The target was the photolyase/cryptochrome alpha/beta domain of cryptochrome DASH from Xenopus laevis.

Target sequence: RVIICLLRNDLRLHDNEVLHWAHRNADQIVPLYCFDPRHYVGTHYFNFPKTGPHRLKFLLESVRDLRITLKKKGSNLLLRRGKPEEVIEDLVKQLGNVSAVTLHEEATKEETDVESAVKQACTRLGIKYQTFWGSTL

Starting nanobody: EVQLVESGGGVVQPGGSLRLSCAASGSISSIYNMYWYRQAAGIERELIATIGSDGSAEYVDSVKGRFTISRDNSENTMYLQMNSLRAEDTGLYYCAALIFTRRNLGEYWGQGTLVTVSS

The two are predicted to dock like this:
């Protein structure tokens, strides 16, 4: 059995409940970080990208550092570009044995919209949607 | 640690053939998708073929009908049979794979093998 662990703002967390729960409830886990293109697109006549090339590079370096930290703890990190709900659907189809998606709940409107989209995808796919609250304030 | 090693690259004339291999070794629990990428000088690395654990294969249009991807799951090895080679196929060819090590999925890359198609 496989559980996907969607990591978002918990990139620097110690004692991550999402990873711990997945580890206890699955034979294999997929720690996943998605670079959501909605944060990086801005091509309007008077606009420039929400995230410029230097800011994207800083994010990539931070995620790379997280992956190094996770590897030291005996874990790993899969990186993908795309909307989390779409990336998760593709992974479920590729892996074929996913039982749950787990993540921390977030407070911002943008993050709750992602949670809703991921939850809807889990419902369509017939897999469990498991969240955790306020574990890292 | 997981290692992917490509081999089989070389120099060949237009119309010729080469067979590339990618062997995975190390602490591997299972291998899902495996990929071939190529990178020509001054160009971004491009995905050219994908093969799933069930043997299903997909190709970009530029290599369809000329290249065949295959895999031997018992040897943790993937192959790319390249026929009817053209000058534009010249480049560094990389393998990549989605691999579970113990309990975690990761994406692993080889160092590349050079293919040169020239008369």
């Amino acid at each position: 059995r496989v559980i996907i662990c969607l990591l978002r703002n918990d990139l620097r967390l110690h004692d991550n409940e999402v990873l711990h729960w997945a580890h206890r409830n699955a034979d294999q886990i997929v720690p996943l970080y998605c670079f959501d293109p909605r944060h990086y697109v801005g091509t309007h006549y008077f606009n420039f990208p929400k995230t410029g090339p230097h800011r994207l590079k800083f994010l990539l370096e931070s995620v790379r550092d997280l992956r190094i930290t996770l590897k030291k703890k005996g874990s790993n990190l899969l990186l993908r570009r795309g909307k989390p709900e779409e990336v998760i659907e593709d992974l479920v189809k590729q892996l074929g044995n996913v039982s749950a998606v787990t993540l921390h709940e977030e407070a911002t409107k943008e993050e709750t919209d992602v949670e809703s989209a991921v939850k809807q995808a889990c419902t369509r796919l017939g897999i469990k949607y498991q969240t955790f609250w306020g574990s890292t304030l | 640690e997981v290692q992917l090693v490509e081999s089989g690259g070389g120099v060949v004339q237009p119309g010729g053939s080469l067979r590339l291999s990618c062997a995975a070794s190390g602490s591997i629990s299972s291998i899902y998708n495996m990929y071939w990428y190529r990178q020509a000088a001054g160009i971004e690395r491009e995905l050219i073929a994908t093969i799933g654990s069930d043997g299903s294969a997909e190709y970009v249009d530029s290599v369809k009908g000329r290249f065949t991807i295959s895999r031997d799951n018992s040897e943790n090895t993937m192959y790319l049979q390249m026929n009817s080679l053209r000058a534009e196929d010249t480049g560094l060819y990389y393998c990549a794979a989605l691999i579970f090590t113990r309990r975690n999925l990761g994406e692993y890359w080889g160092q590349g093998t050079l293919v040169t198609v020239s008369s």

Residues are numbered sequentially along each chain, not by an antibody scheme. The site on the target included strand residues Val2, Gln28 to Pro31, Leu78 and Arg80, helix residues such as His23, Leu91, Gln94 and Leu95, and loops at Ala26 to Asp27 and Gly74 to Asn76. All structures and binding effects here came from computation, not experiment.

Each variant was built on the template, meaning the best design so far, and compared with it. The first template was the starting nanobody, which could not be placed reliably on the target.

The first variant combined Tyr32Leu in CDR1 with Arg103His in CDR3, and it ranked as poorly as the template. Trading an aromatic ring for an aliphatic chain and a long cation for a mostly neutral ring left the pose uncertain, with no contacts to interpret.

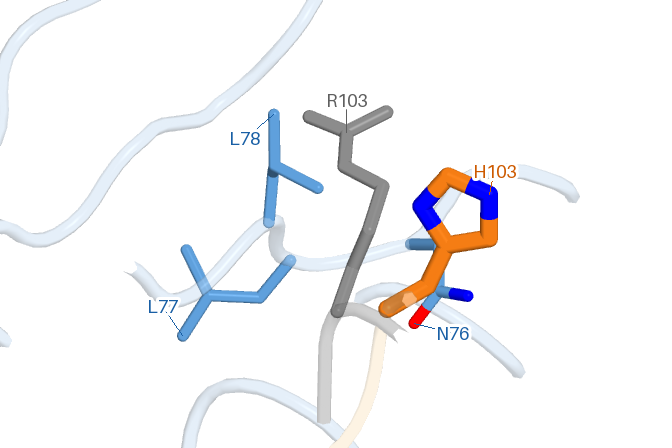
Arg103His is shown with the old binder laid onto the new pose, the old side chain gray, the new one orange and target Asn76, Leu77 and Leu78 blue. Only one of the repeated predictions is pictured each time, with dashes for its possible hydrogen bonds; only those that persist from model to model count as bonds in the text.

Arg103Ser, tried alone, ranked just as poorly. A small polar side chain at this CDR3 position gave no dependable pose either, so the starting sequence remained the template.

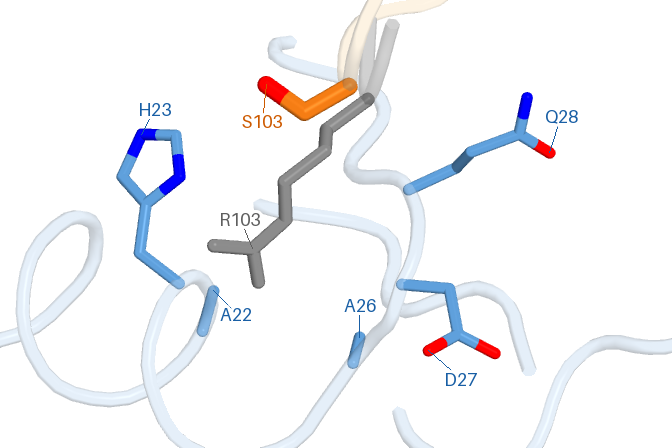
Arg103Ser is shown with target Ala22, His23, Ala26, Asp27 and Gln28.

Asn104Ile, one residue along CDR3, outperformed the template in silico by a wide margin. A credible pose emerged, with isoleucine resting against target Ile29, Pro31, Ser75 and Asn76. A branched hydrocarbon probably suited the nonpolar surfaces of Ile29 and Pro31 better than an amide, which is costly to pull out of water. The swap was carried forward.

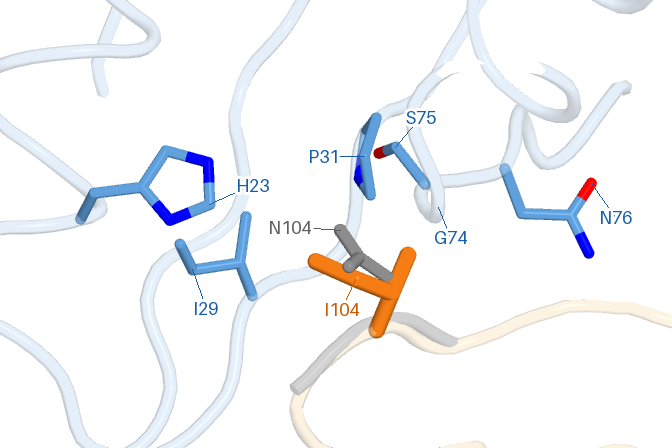
Asn104Ile is shown among target Ile29, Pro31, Ser75 and Asn76.

With Tyr32Gly in CDR1, the design ranked slightly better. Tyrosine had leaned on target Leu95, whereas glycine, lacking a side chain, made no lasting contact. The contacts did not explain this small gain, but Gly32 joined Ile104 in the template.

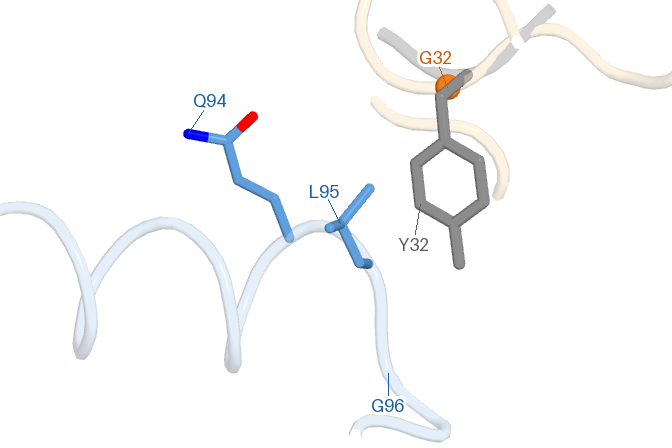
Tyr32Gly is shown beside target Gln94, Leu95 and Gly96.

The next variant paired the reversal Gly32Tyr with Ser53Arg in CDR2, and it ranked better. The restored tyrosine lay against target Gln94 and Leu95, while position 53 made no persistent contact as either serine or arginine.

This variant differed from the earlier Asn104Ile design only by Arg53, so its advantage over that design pointed to the arginine, for reasons the contacts did not reveal. The template now carried Ser53Arg and Asn104Ile, with its original Tyr32.

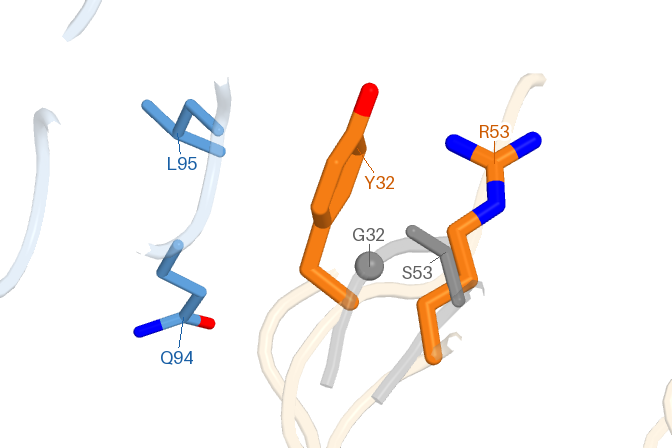
Gly32Tyr and Ser53Arg are shown with target Gln94 and Leu95.

Gly106Ser in CDR3 left the ranking essentially unchanged. Glycine had only grazed target Asn76, while serine settled against it and hydrogen-bonded to the backbone of target Leu77. Elsewhere, binder Glu1 gained a salt bridge to target Lys71, and binder Glu44 gained polar contacts with target Tyr45 and Arg81. Such interactions may only repay the cost of displacing water, and the swap was not kept.

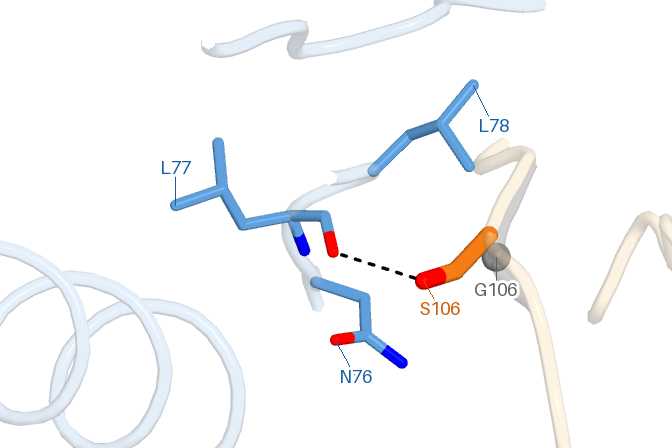
Gly106Ser is shown next to target Asn76, Leu77 and Leu78.

Glu107Phe, also in CDR3, ranked about level with the template. The glutamate's salt bridge to target Arg80 gave way to phenylalanine packing against the same arginine, and binder Leu98 gained contact with target Leu78. Aromatic rings can lie favorably against arginine, so one interaction plausibly stood in for the other. Glu107 stayed.

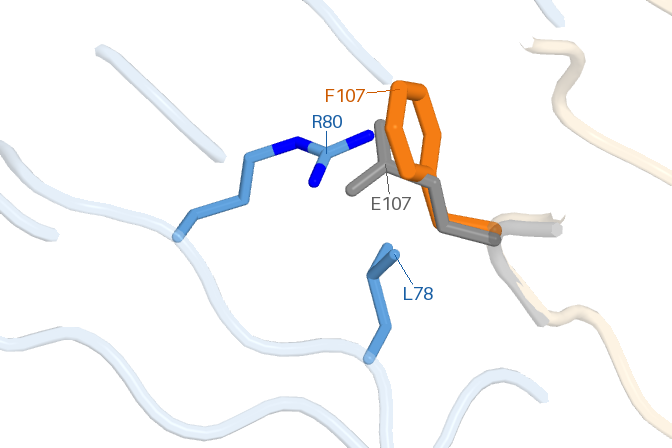
Glu107Phe is shown with target Leu78 and Arg80.

The Ile104Arg variant underperformed severely in silico. Isoleucine had fitted against target Pro31, Ser75 and Asn76, but with arginine the nanobody no longer had a trustworthy pose. Together with the original asparagine, this suggested that the spot favored a compact nonpolar side chain over a polar or charged one.

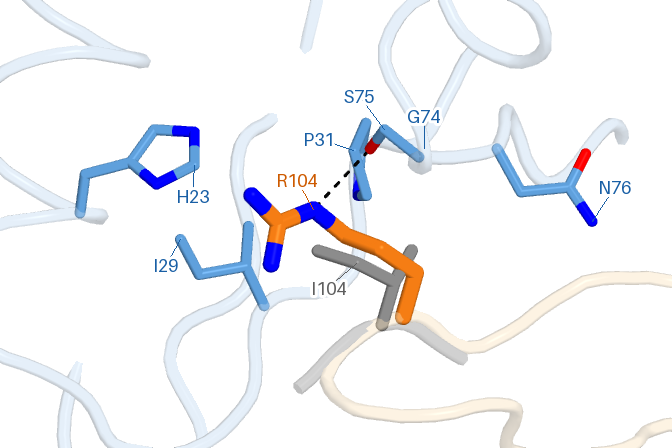
Ile104Arg is shown among target Ile29, Pro31, Ser75 and Asn76.

Leu98Ile, near the start of CDR3, made no appreciable difference to the ranking. Both isomers merely brushed target Leu78, Arg80, Leu91 and Gln94, so there was probably little close packing to disturb. Binder Leu105 lost its contact with target Leu95 at no evident cost, and the template was retained.

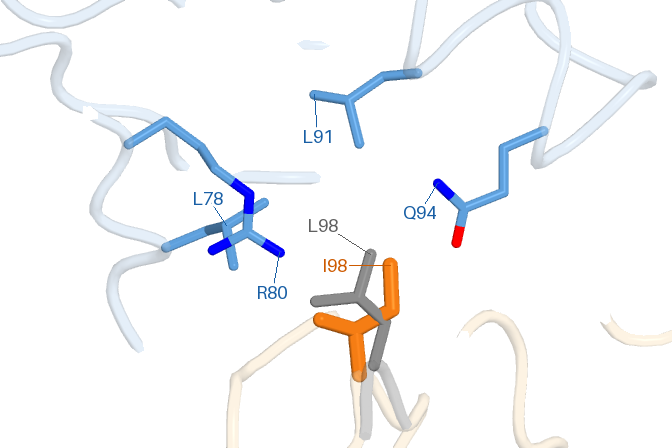
Leu98Ile is shown near target Leu78, Arg80, Leu91 and Gln94.

Combining Tyr32Phe in CDR1 with Leu105Tyr in CDR3 gave a variant that ranked worse. Phe32 still touched target Leu95 but no longer Gln94. Tyr105 preserved the leucine's backbone hydrogen bond with target Ile29 and its packing against Val30 and Leu95, and it also reached Leu78 and hydrogen-bonded to Gln94.

Nearby, binder Arg102 gained a backbone hydrogen bond to target Gln28, while binder Arg103 stopped packing against target Asp27. The larger ring may have shifted the loop, but neither swap could be blamed separately, and both were dropped.

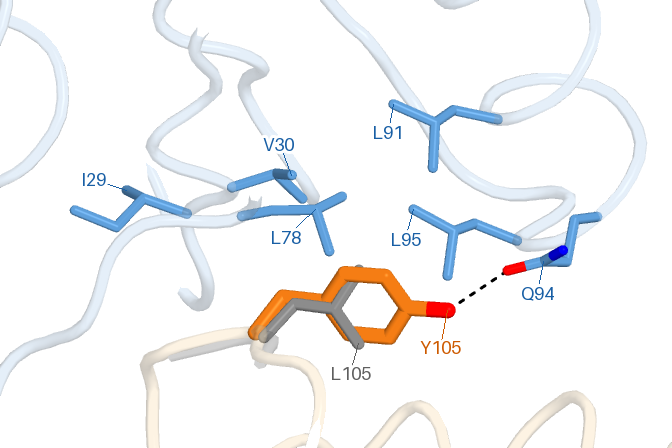
Leu105Tyr is shown with target Ile29, Val30, Leu78, Gln94 and Leu95.

Glu107Ile underperformed the template in silico. The salt bridge to target Arg80 disappeared, and isoleucine lay against target Leu78 instead. Binder Leu98 gained packing with both of those residues, while binder Leu105 lost target Leu95. Since phenylalanine had been tolerated here, losing the charge was unlikely to be the whole cause. Direct engagement of Arg80, which glutamate and phenylalanine shared, may have mattered more.

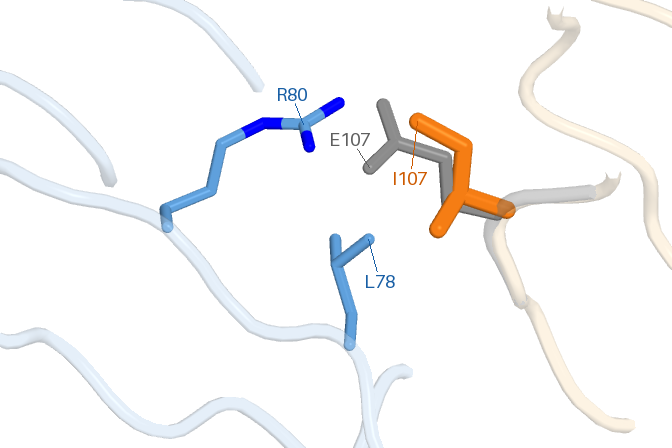
Glu107Ile is shown beside target Leu78 and Arg80.

Tyr32Leu, now tested on its own, ranked on a par with the template. Leucine kept the contact with target Leu95 but gave up Gln94, and binder Phe100 picked up Leu95 as binder Leu105 let go of it. An aromatic ring thus seemed dispensable at position 32, although the template kept its tyrosine.

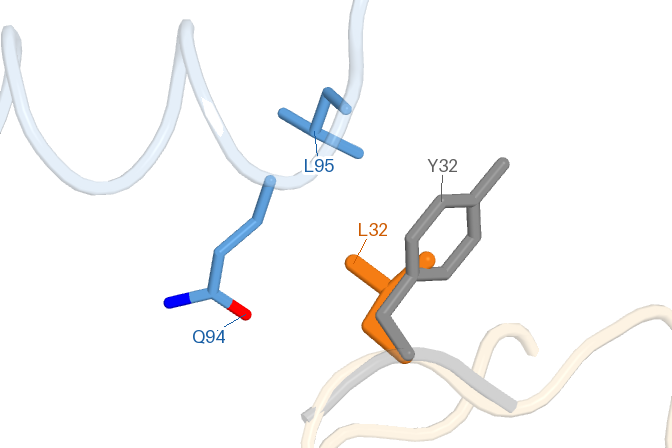
Tyr32Leu is shown with target Gln94 and Leu95.

After the swap Leu105Val in CDR3, the design ranked far worse. Valine held the backbone hydrogen bond with target Ile29 and still touched Val30, but fell short of Leu95. Other variants had lost that contact harmlessly, so wider changes probably contributed.

Binder Arg103 lost its packing against target Asp27, binder Ile104 left target Pro31, and binder Tyr108 lost its hydrogen bond to target Asn76. New contacts with target Leu78 and Arg81 did not compensate. Valine is shorter than leucine and branches next to the backbone, which may have changed how the whole loop sat.

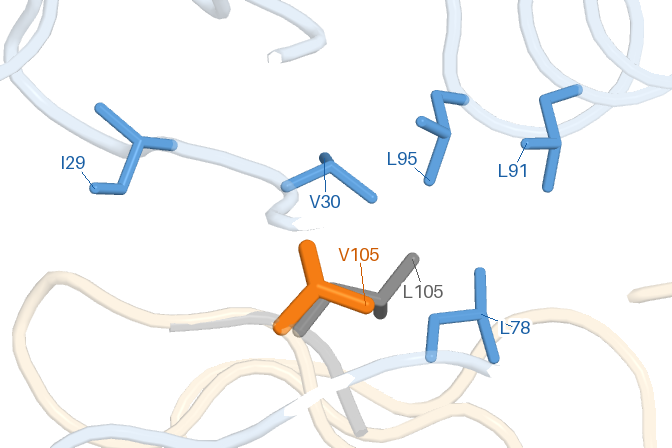
Leu105Val is shown among target Ile29, Val30, Leu78, Leu91 and Leu95.

Tyr32Leu together with Asn33Ile, both in CDR1, ranked about the same as the template. Leu32 touched target Gln94 and Leu95 as tyrosine had. Ile33 stayed against Gln94 but lacked the backbone hydrogen bond seen with asparagine. Binder Glu44 gained contacts with target Asn47 and Arg81, while binder Phe100 and Leu105 lost target Val2 and Leu95, respectively. Gains and losses may have balanced, and neither swap was adopted.

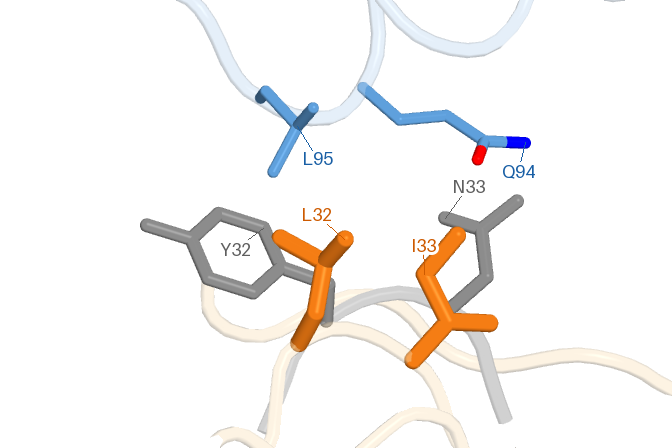
Tyr32Leu and Asn33Ile are shown next to target Gln94 and Leu95.

A variant with Ile104His and Gly106Phe, both in CDR3, ranked far worse. His104 touched target Ile29, Pro31 and Ser75 and hydrogen-bonded to Ser75 and the Gly74 backbone, but lacked the isoleucine's contact with Asn76. Phe106 covered target Ser75 and Asn76, where glycine had made only a glancing contact.

Despite some gains elsewhere, binder Arg103 lost its hydrogen bonds to the backbone of target His23, Ala26 and Asp27. The two rings may have dislodged this anchor, or burying a polar histidine may have been costly. Their effects could not be separated, and the template stood.

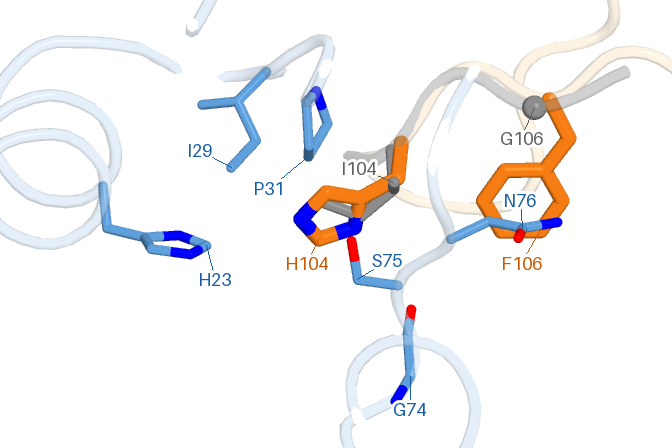
Ile104His and Gly106Phe are shown with target Ile29, Pro31, Gly74, Ser75 and Asn76.

The best design overall carried Ser53Arg and Asn104Ile. It ranked far better than the starting nanobody, and its interface was predicted with moderate confidence.

Final sequence: EVQLVESGGGVVQPGGSLRLSCAASGSISSIYNMYWYRQAAGIERELIATIGRDGSAEYVDSVKGRFTISRDNSENTMYLQMNSLRAEDTGLYYCAALIFTRRILGEYWGQGTLVTVSS

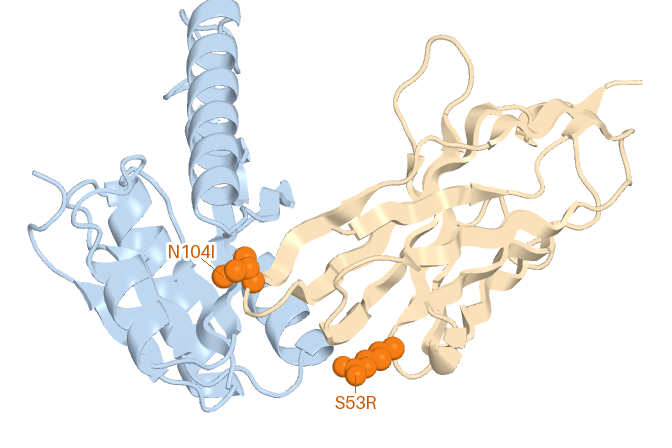
The whole final complex is shown with the target pale blue, the binder pale orange and the side chains that differ from the start as orange spheres.

Against this target, the predictions favored an interface carried by CDR3, with binder Arg103 and Leu105 pairing backbone to backbone with target Ile29. Position 104 did best with a compact hydrophobic isoleucine against target Pro31, Ser75 and Asn76, and position 105 with leucine against target Val30 and Leu95. Binder Arg103 also supplied hydrogen bonds to the target backbone at His23, Ala26 and Asp27, while position 107 suited an acidic or aromatic partner for target Arg80.

Binder Phe100, against target Val2, Gln28 and Val30, and binder Tyr108, bonded to target Asn76, were never varied. CDR1 positions 32 and 33 met the target helix at Gln94 and Leu95 but tolerated change, and binder Arg53 was favored without a steady contact. The predictions argued against asparagine or arginine at 104, valine at 105 and isoleucine at 107, and against the pairs Phe32 with Tyr105 and His104 with Phe106, whose added contacts came with a poorer ranking.